User: The target is the copper chaperone PCu(A)C from a Gammaproteobacteria bacterium: MKLLKYTVITLVFISDISLANLSLENSWVRAAPMNSTKMSAYGLLKNNTMSSFNLIRIEASGFKNTQIHQSQINKEIMSMKELKNFTIEANSEIELTPGGKHIMLQSPMKIFKIDDSVELLLFFESSYEEKVIRVNAPIKREAP
The starting antibody Fv is: VH: EVQLQESGTELVKPGASVKISCKASGYTSTIYDMHWVKQRPEQGLEWIGYIFPYSGSTKYNEKFKVKATLTADQSSSTAYMQLNSLTSEDSAVYFCKRRAWPRSENLYWGQGTTLTVSS VL: DIELTQSPSSLSASLGGKVTITCKASQDENNLIGWYQHKPGKGPRLLIHYANTLAPGIPSRFRGSGSGRDYSFSISNLEGGDIATYYCLQRGTEWTFGGGTKLEIK

Predicted complex (target, then binder):
């Protein structure tokens, strides 16, 4: 009766080594003046799975809208372009940075202070499954 | 399994407002979007918008952002769409659709609500 | 804004035949294109998801292909039950439907 549990322990070790996941590591939101209409979230988006995923939607607590943006320089003028969709390839990572791709958080519904957090829900889809990840991104002046 | 039950067929006069409901039954979660789609025979299918019941956030097709208001009541697992200032162009079938992974995609449509606006 | 240009707007074909419908996107869709069948009085029915993957329970005579901005959908061995309007749909944060293709079988 209790000897069957030793076999389960062995199987648990095999299950525990499965590190296939999606994550947004070292996430943070840049602090902004109190009257700002926009804030930005950053971090390292990792896909440790064997499938490519499309990031199809983001929700951010305390904001009315979210978008994925890419900073661009055209004729020495900085601008931002919304990316409706983007793919994170199997076994890869994408850095979300102020000068690159980032999460634009629009129309804050409260004042965010240093060390407050923003809950981010990131919605991913592949041909095999969907995943939603939840991340709490602290408000910081600079990258943690 | 989740089933979506919409409110019944509506016959209304121009200028009125109507509120269409979409009640989810079975296993339900607030971390999914509820989408609304307008169907007219000659104009095809049009996406109206979605509501995310977890946060109450909404997103609208620009064409509909004045016409439609999306709300949700998490306690009753019901999403609502209010259509204002009705005209004959609003006569259509309206579907609610829960976002779902392909295995369940075809199970997560409401049956449709027929709205007829006539004087 | 994402636009989907679906062609043709209508088709007529014979039982047992094959039809092909195309959907061209205004930007790269990362294969977030689905193909739906719509019959009057029913909700749309997903046939193909992620550009080329059959939805559960859908026969293999339905086929999707393409990538980037150019997608196609075909039906082989046409049956009377295939009389419907077919739509491509982009399902990112916002949804965009193609204009639809009305299939008639003579």
């Amino acid at each position: 009766m209790k000897l069957l549990k030793y076999t389960v322990i062995t199987l648990v070790f095999i299950s525990d080594i499965s590190l296939a996941n999606l994550s947004l590591e070292n996430s943070w939101v840049r602090a902004a003046p109190m009257n700002s209409t926009k804030m930005s979230a950053y971090g390292l988006l990792k896909n440790n799975t064997m499938s490519s995923f499309n990031l199809i939607r983001i929700e951010a607590s305390g904001f009315k809208n979210t978008q994925i943006h890419q900073s661009q320089i055209n004729k020495e003028i900085m601008s931002m372009k919304e990316l409706k969709n983007f793919t994170i390839e199997a076994n890869s990572e994408i850095e979300l940075t102020p000068g690159g791709k980032h999460i634009m958080l629009q129309s804050p519904m409260k004042i965010f202070k240093i060390d407050d957090s923003v809950e981010l829900l990131l919605f991913f889809e592949s041909s095999y499954e969907e995943k939603v990840i939840r991340v709490n991104a602290p408000i910081k002046r600079e990258a943690p | 399994e989740v089933q979506l039950q919409e409110s019944g067929t509506e016959l209304v006069k121009p200028g009125a407002s109507v509120k269409i409901s979409c009640k989810a039954s079975g296993y339900t979660s607030t971390i999914y979007d509820m989408h609304w789609v307008k169907q007219r025979p000659e104009q095809g299918l049009e996406w109206i918008g979605y509501i995310f019941p977890y946060s109450g956030s909404t997103k609208y097709n620009e064409k509909f952002k004045v016409k439609a208001t999306l709300t949700a009541d998490q306690s009753s697992s019901t999403a609502y769409m209010q259509l204002n200032s009705l005209t004959s162009e609003d006569s259509a079938v309206y579907f609610c659709k829960r976002r779902a992974w392909p295995r369940s995609e075809n199970l997560y449509w409401g049956q449709g609500t027929t709205l007829t606006v006539s004087s | 804004d994402i636009e989907l240009t679906q062609s043709p707007s209508s088709l007529s074909a014979s039982l047992g035949g094959k039809v092909t419908i195309t959907c061209k996107a205004s930007q790269d869709e990362n294969n977030l294109i689905g193909w739906y069948q719509h019959k009057p009085g029913k909700g749309p029915r997903l046939l193909i998801h992620y550009a080329n993957t059959l939805a559960p329970g859908i026969p293999s005579r339905f086929r999707g292909s393409g990538s980037g901005r150019d997608y196609s959908f075909s039906i082989s061995n046409l049956e009377g039950g295939d009389i419907a309007t077919y739509y491509c749909l982009q399902r990112g944060t916002e949804w965009t439907f193609g204009g639809g293709t009305k299939l008639e079988i003579k």
Where do they meet?

Model: Mostly along target strands, where Ile56, Leu121 and Phe123 lie among Arg57 and several glutamates. With each chain numbered sequentially, heavy Phe52 covers target Leu121 and Phe123, heavy Asp33 pairs with target Arg57, and heavy Arg99 pairs with target Glu125 and Glu130. All structures and outcomes here come from computed predictions, not measurements.

User: Do heavy Y50K, light E29P and light Y50D make the association less stable?

Model: Yes, it is predicted to be far less stable, so the start remains the parent. In the parent, heavy Tyr50 hydrogen-bonds to target Arg57 and light Tyr50 to target Asn54, while light Glu29 only grazes the target. Losing the tyrosines may matter, but this candidate cannot be placed reliably.

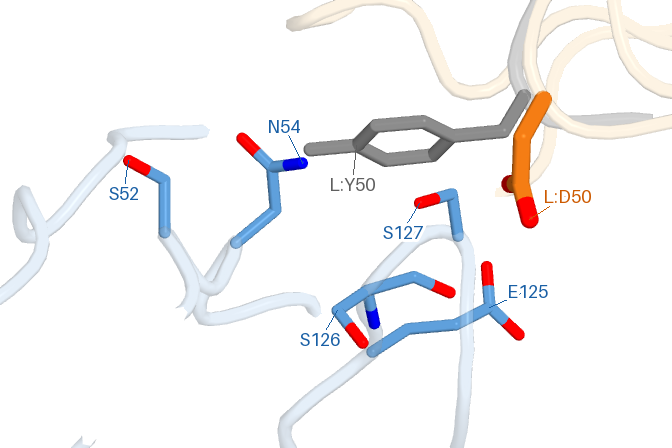
Light Y50D overlaid on the parent's pose near target Asn54 and Ser127, with the old side chain gray, the new orange and target residues blue. Only one of the repeated predictions is pictured each time, with dashes for its possible hydrogen bonds; the discussion ignores those that don't recur across predictions.

User: Should heavy D33F be considered a downgrade from the parent?

Model: No, it is a predicted upgrade and becomes the parent. This CDR-H1 position trades a salt bridge with target Arg57 for packing against Arg57, Glu59 and Phe123. The ring's broader surface plausibly outweighs the lost charge pair.

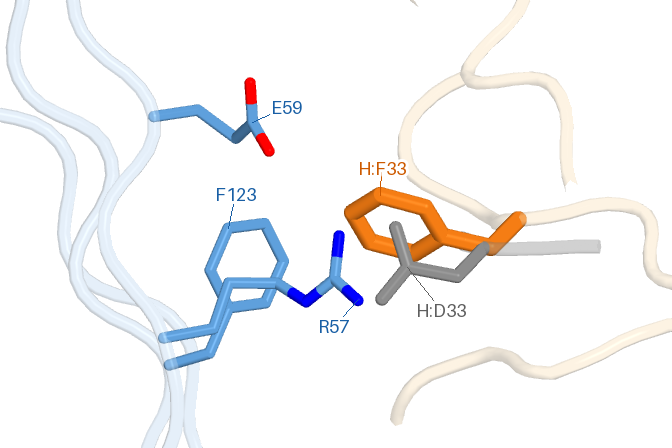
Heavy D33F beside target Arg57, Glu59 and Phe123.

User: Suppose light L32R and E94G are introduced. What happens to binding?

Model: It is expected to weaken greatly. Light residue 32, in CDR-L1, leaves target Ile56 for Ser127, and heavy Tyr50 loses target Arg57, suggesting a wider disturbance. Light residue 94 has no lasting contact either way.

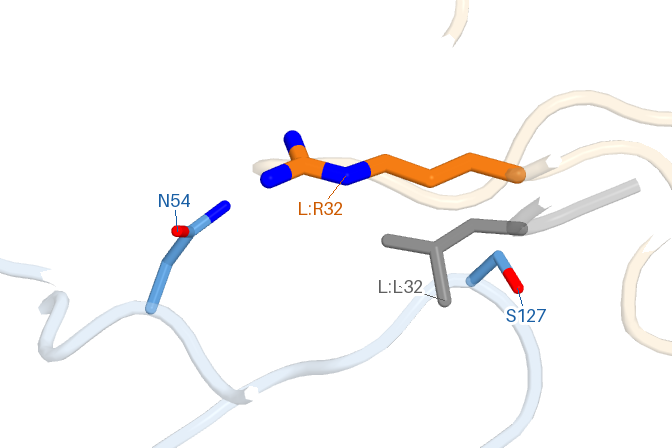
Light L32R near target Asn54 and Ser127, with the parent overlaid on the new pose.

User: Do heavy I31L, heavy F33L and light T93V destabilize the association?

Model: Yes, severely, in the prediction. The parent's heavy Ile31 and Phe33 both touch target Phe123, and light Thr93 meets target Arg57. The mutations may spoil that fit, but there is no trustworthy pose to show how.

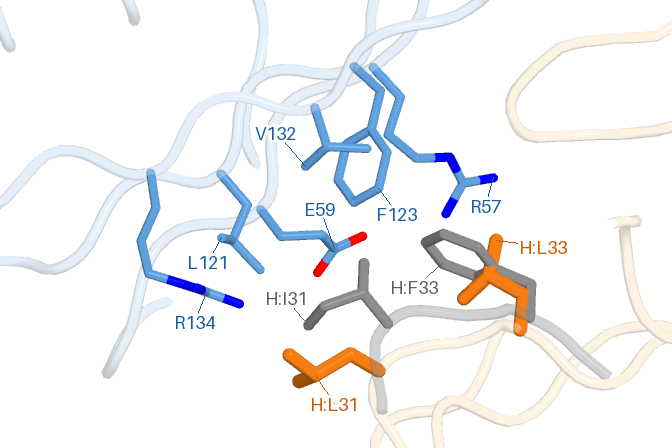
Heavy F33L and I31L overlaid on the parent's pose near target Arg57, Glu59 and Phe123.

User: Is heavy P53M with light T53K a downgrade?

Model: No, it is a computed upgrade, and both mutations carry forward. In CDR-L2, light Lys53 rests against target Ser127, which threonine hardly reaches. Heavy residue 53 makes no steady contact, but replacing proline may relax CDR-H2, where Phe52 regains target Phe123 and Ser57 regains target Glu59. Either mutation could be responsible.

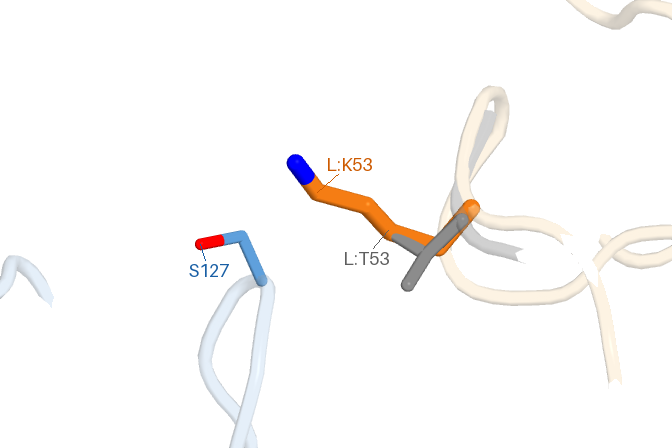
Light T53K beside target Ser127.

User: What would heavy F52M and N106L do to binding?

Model: Predicted binding falls sharply. Heavy Met52 keeps target Glu59 and Phe123 but misses Leu121, perhaps for want of a broad ring. In CDR-H3, residue 106 loses its faint contact with target Glu130, and heavy Arg99 and Arg103 each lose a salt bridge.

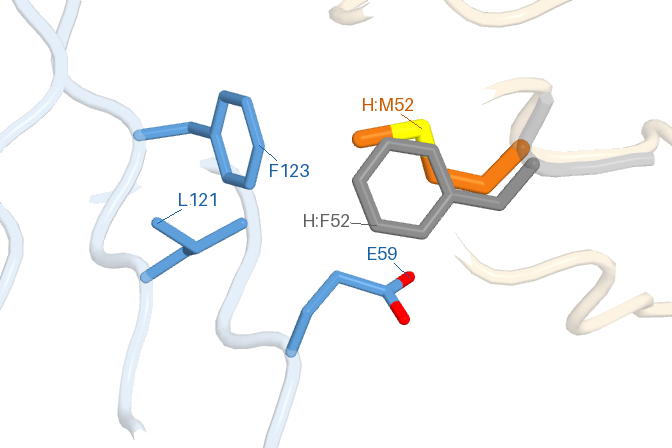
Heavy F52M beside target Glu59, Leu121 and Phe123.

User: Do heavy S55T and light L32R make the complex less stable?

Model: Yes, modelled stability drops. Light residue 32 gives up packing against target Ile56 and Glu125 for a hydrogen bond to Asn85, possibly a poor exchange. Heavy residue 55 has no persistent contact before or after.

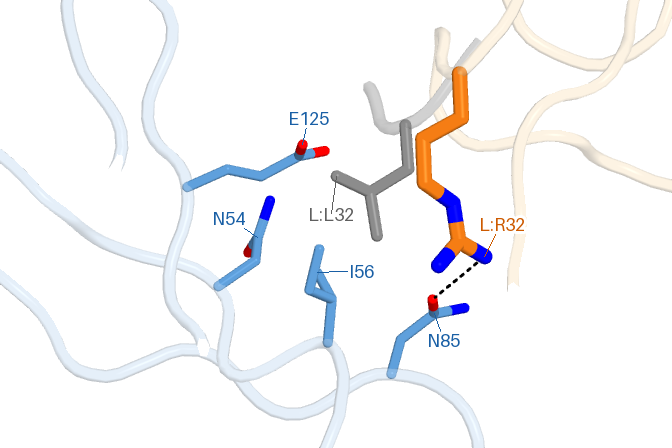
Light L32R among target Asn54, Ile56, Asn85 and Glu125.

User: Is a candidate with heavy I31L, heavy F33D and light L32R a step down?

Model: No, it is a predicted step up and the new parent. Light Arg32 now forms a salt bridge with target Glu125, and the restored heavy Asp33 pairs with target Arg57. Heavy residue 31 leaves target Phe123 and just brushes Leu121. Charge pairing may explain the gain, since light Arg32 lacks this bridge in the earlier candidates, but no single mutation can take the credit.

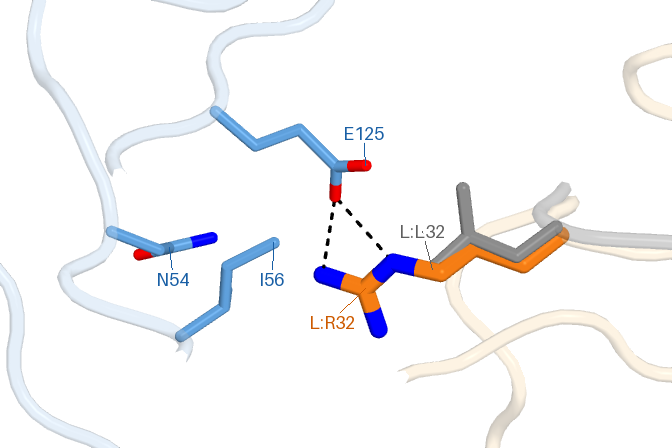
Light L32R near target Ile56 and Glu125, with the parent overlaid on the new pose.

User: Suppose heavy F52I and Y54L go in. How does binding respond?

Model: It is predicted to weaken greatly. In the parent, both CDR-H2 rings cover target Leu121, and heavy Tyr54 hydrogen-bonds to target Glu119. The replacements offer neither flat faces nor a hydroxyl, a plausible cause, though their placement is uncertain.

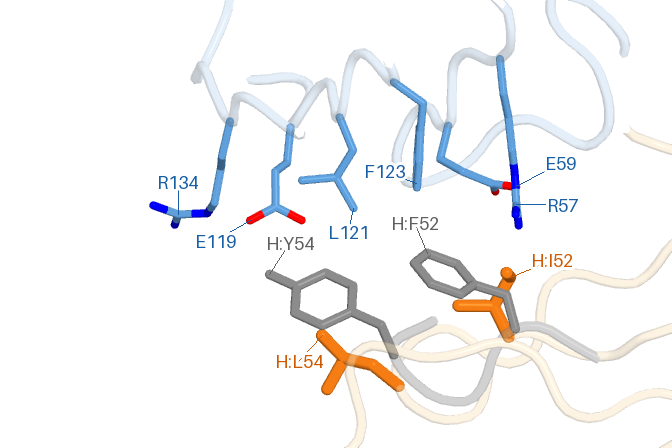
Heavy F52I and Y54L overlaid on the parent's pose near target Glu119, Leu121 and Phe123.

User: Do heavy F52Y and Y54S loosen the association?

Model: Yes, the computed loss is large. Heavy Tyr52 keeps target Glu59 and Phe123 but not Leu121, while heavy Ser54 seems too short to reach target Glu119 or Leu121. The pose shifts, and new polar contacts elsewhere apparently fail to compensate.

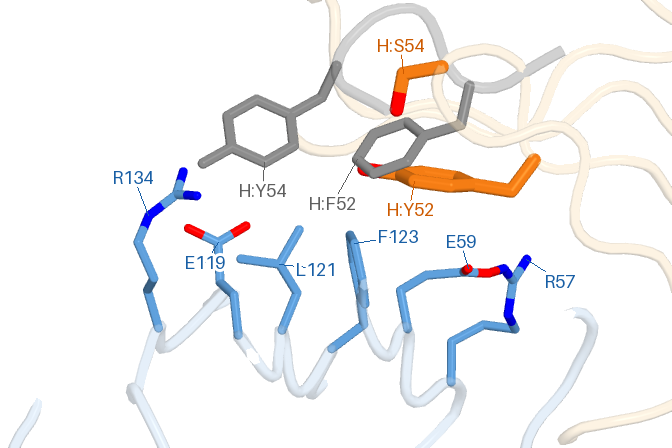
Heavy F52Y and Y54S near target Glu59, Glu119, Leu121 and Phe123.

User: Should heavy F52Y with W101F count as a downgrade?

Model: Yes, a large predicted downgrade. The parent's heavy Trp101, in CDR-H3, spans target Ile56, Phe123 and Glu130. A smaller ring may not cover them, but heavy Phe52 changes too, and no dependable pose emerges.

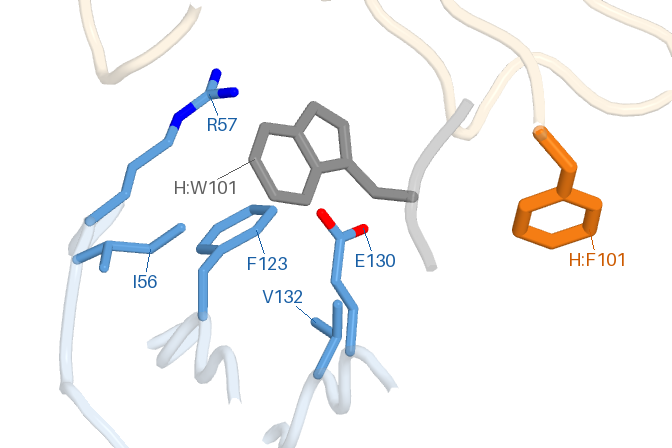
Heavy W101F overlaid on the parent's pose near target Ile56, Phe123 and Glu130.

User: What happens with light W95Y?

Model: Predicted binding changes little, and the parent stays. Neither ring at this CDR-L3 position holds a steady contact with the target, which fits a neutral result.

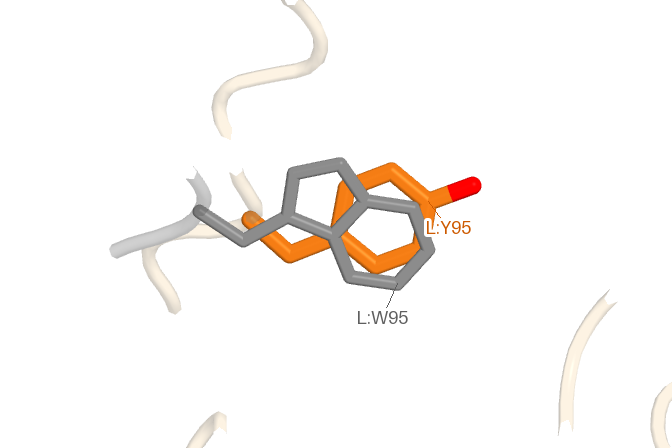
Light W95Y, with no target residue close enough to draw.

User: Does heavy W101Y make the association less stable?

Model: Yes, far less stable in the model. Tyrosine lies against target Ser127 and Glu129 instead of Ile56, Phe123 and Glu130, and heavy Pro102 also loses target Glu130. This single mutation suggests that the large indole anchors the loop.

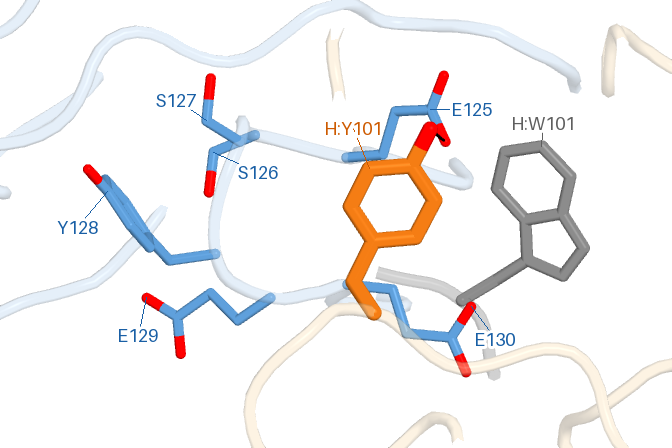
Heavy W101Y near target Ser127, Glu129 and Glu130, with the parent overlaid on the new pose.

User: Is heavy F52G with A100R a downgrade from the parent?

Model: Yes, a predicted downgrade. Lacking a side chain, heavy Gly52 gives up target Glu59, Leu121 and Phe123, and the pose shifts. Heavy Arg100, like alanine, only skims target Glu130 and gains no salt bridge.

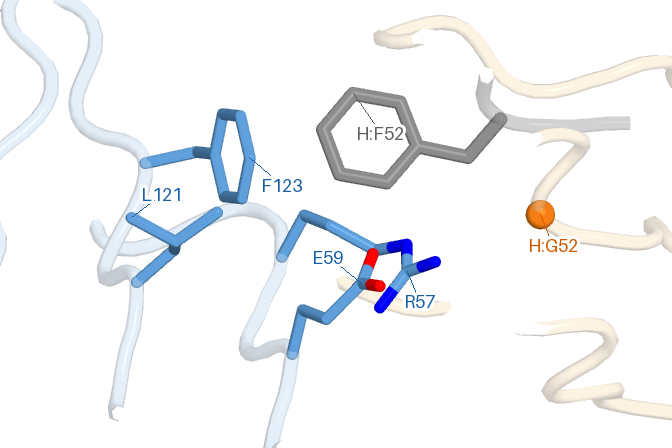
Heavy F52G near target Arg57, Glu59, Leu121 and Phe123.

User: Suppose the binder takes heavy F52W and light N30F. What follows?

Model: Binding is expected to weaken. Heavy Trp52 picks up target Arg57 but loses Leu121, while light residue 30 goes from grazing target Asn54 to resting on Asn85. The added bulk may fit poorly at either position.

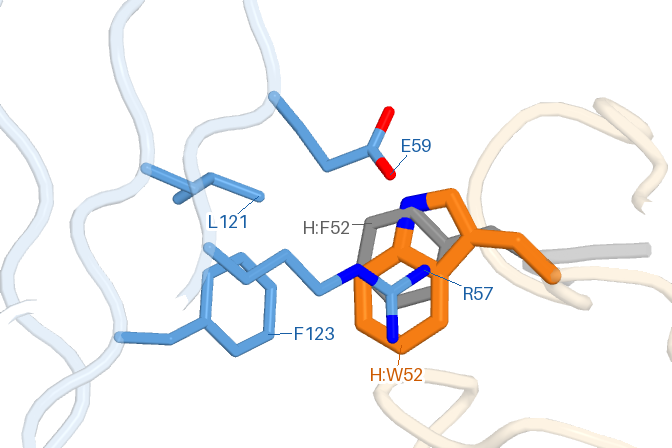
Heavy F52W beside target Arg57, Glu59, Leu121 and Phe123.

User: Do heavy S55D, heavy P102G and light R32F destabilize the complex?

Model: Yes, predicted stability falls steeply. Heavy Asp55 brings negative charge close to target Glu59, and light Phe32 touches target Glu125 without the salt bridge. Heavy Gly102 replaces packing against target Glu130 with a backbone hydrogen bond. Poorer charge matching is a likely contributor.

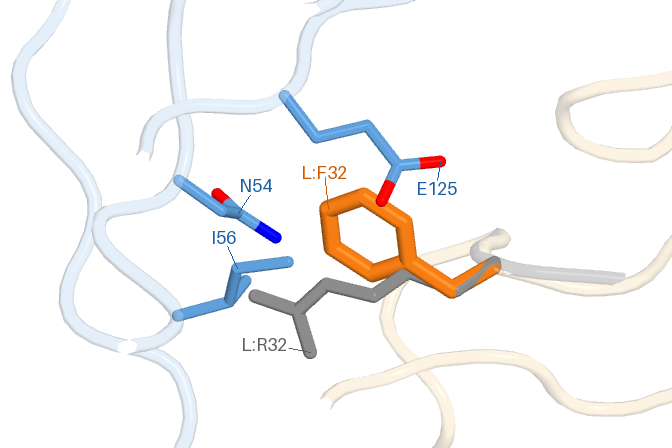
Light R32F near target Asn54 and Glu125, with the parent overlaid on the new pose.

User: Would heavy F52W, A100I and R103G be a downgrade?

Model: Yes, a computed downgrade. Heavy Trp52 keeps phenylalanine's partners here, and heavy residue 100 stays marginal. Heavy Gly103 retains the backbone hydrogen bond to target Glu130 but loses arginine's salt bridge, which may contribute to the decline.

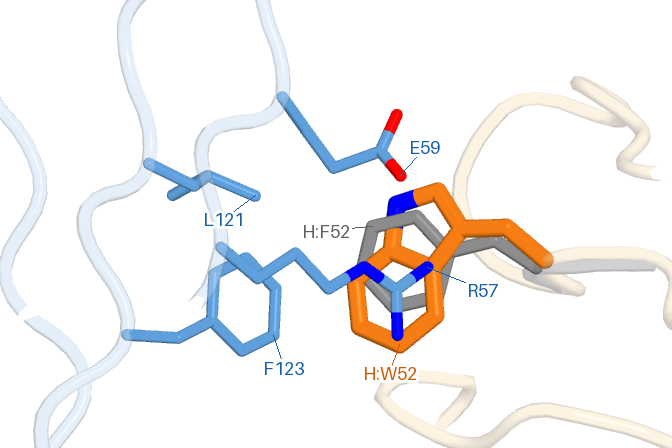
Heavy F52W near target Glu59, Leu121 and Phe123.

User: Which candidate is best overall?

Model: The one carrying heavy I31L and P53M with light L32R and T53K, with heavy residue 33 back at aspartate. It has a confidently modelled interface and is predicted to bind far better than the start: VH: EVQLQESGTELVKPGASVKISCKASGYTSTLYDMHWVKQRPEQGLEWIGYIFMYSGSTKYNEKFKVKATLTADQSSSTAYMQLNSLTSEDSAVYFCKRRAWPRSENLYWGQGTTLTVSS VL: DIELTQSPSSLSASLGGKVTITCKASQDENNRIGWYQHKPGKGPRLLIHYANKLAPGIPSRFRGSGSGRDYSFSISNLEGGDIATYYCLQRGTEWTFGGGTKLEIK

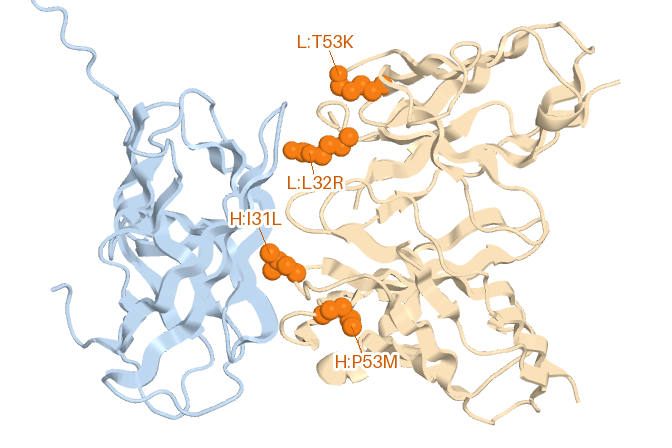
The final complex, with the target pale blue, the binder pale orange and side chains that differ from the start as orange spheres.

User: What does this target want from a binder?

Model: The predictions favor aromatic side chains over its hydrophobic strand residues: heavy Phe52 on target Leu121 and Phe123, heavy Tyr54 on target Leu121 with a hydrogen bond to Glu119, and heavy Trp101 on target Ile56 and Phe123. Of these, only Trp101 is tested alone.

Around them, the predictions favor complementary charges, with light Arg32 facing target Glu125 and heavy Arg99 and Arg103 facing target Glu130. Context matters: light Arg32 accompanies a gain only when it reaches that glutamate, and target Arg57 accepts either phenylalanine or aspartate at heavy position 33.

They disfavor shrinking heavy Trp101 and, judging from combined mutations, replacing heavy Phe52 or Tyr54, removing the salt-bridging arginines, or placing an acid beside target Glu59.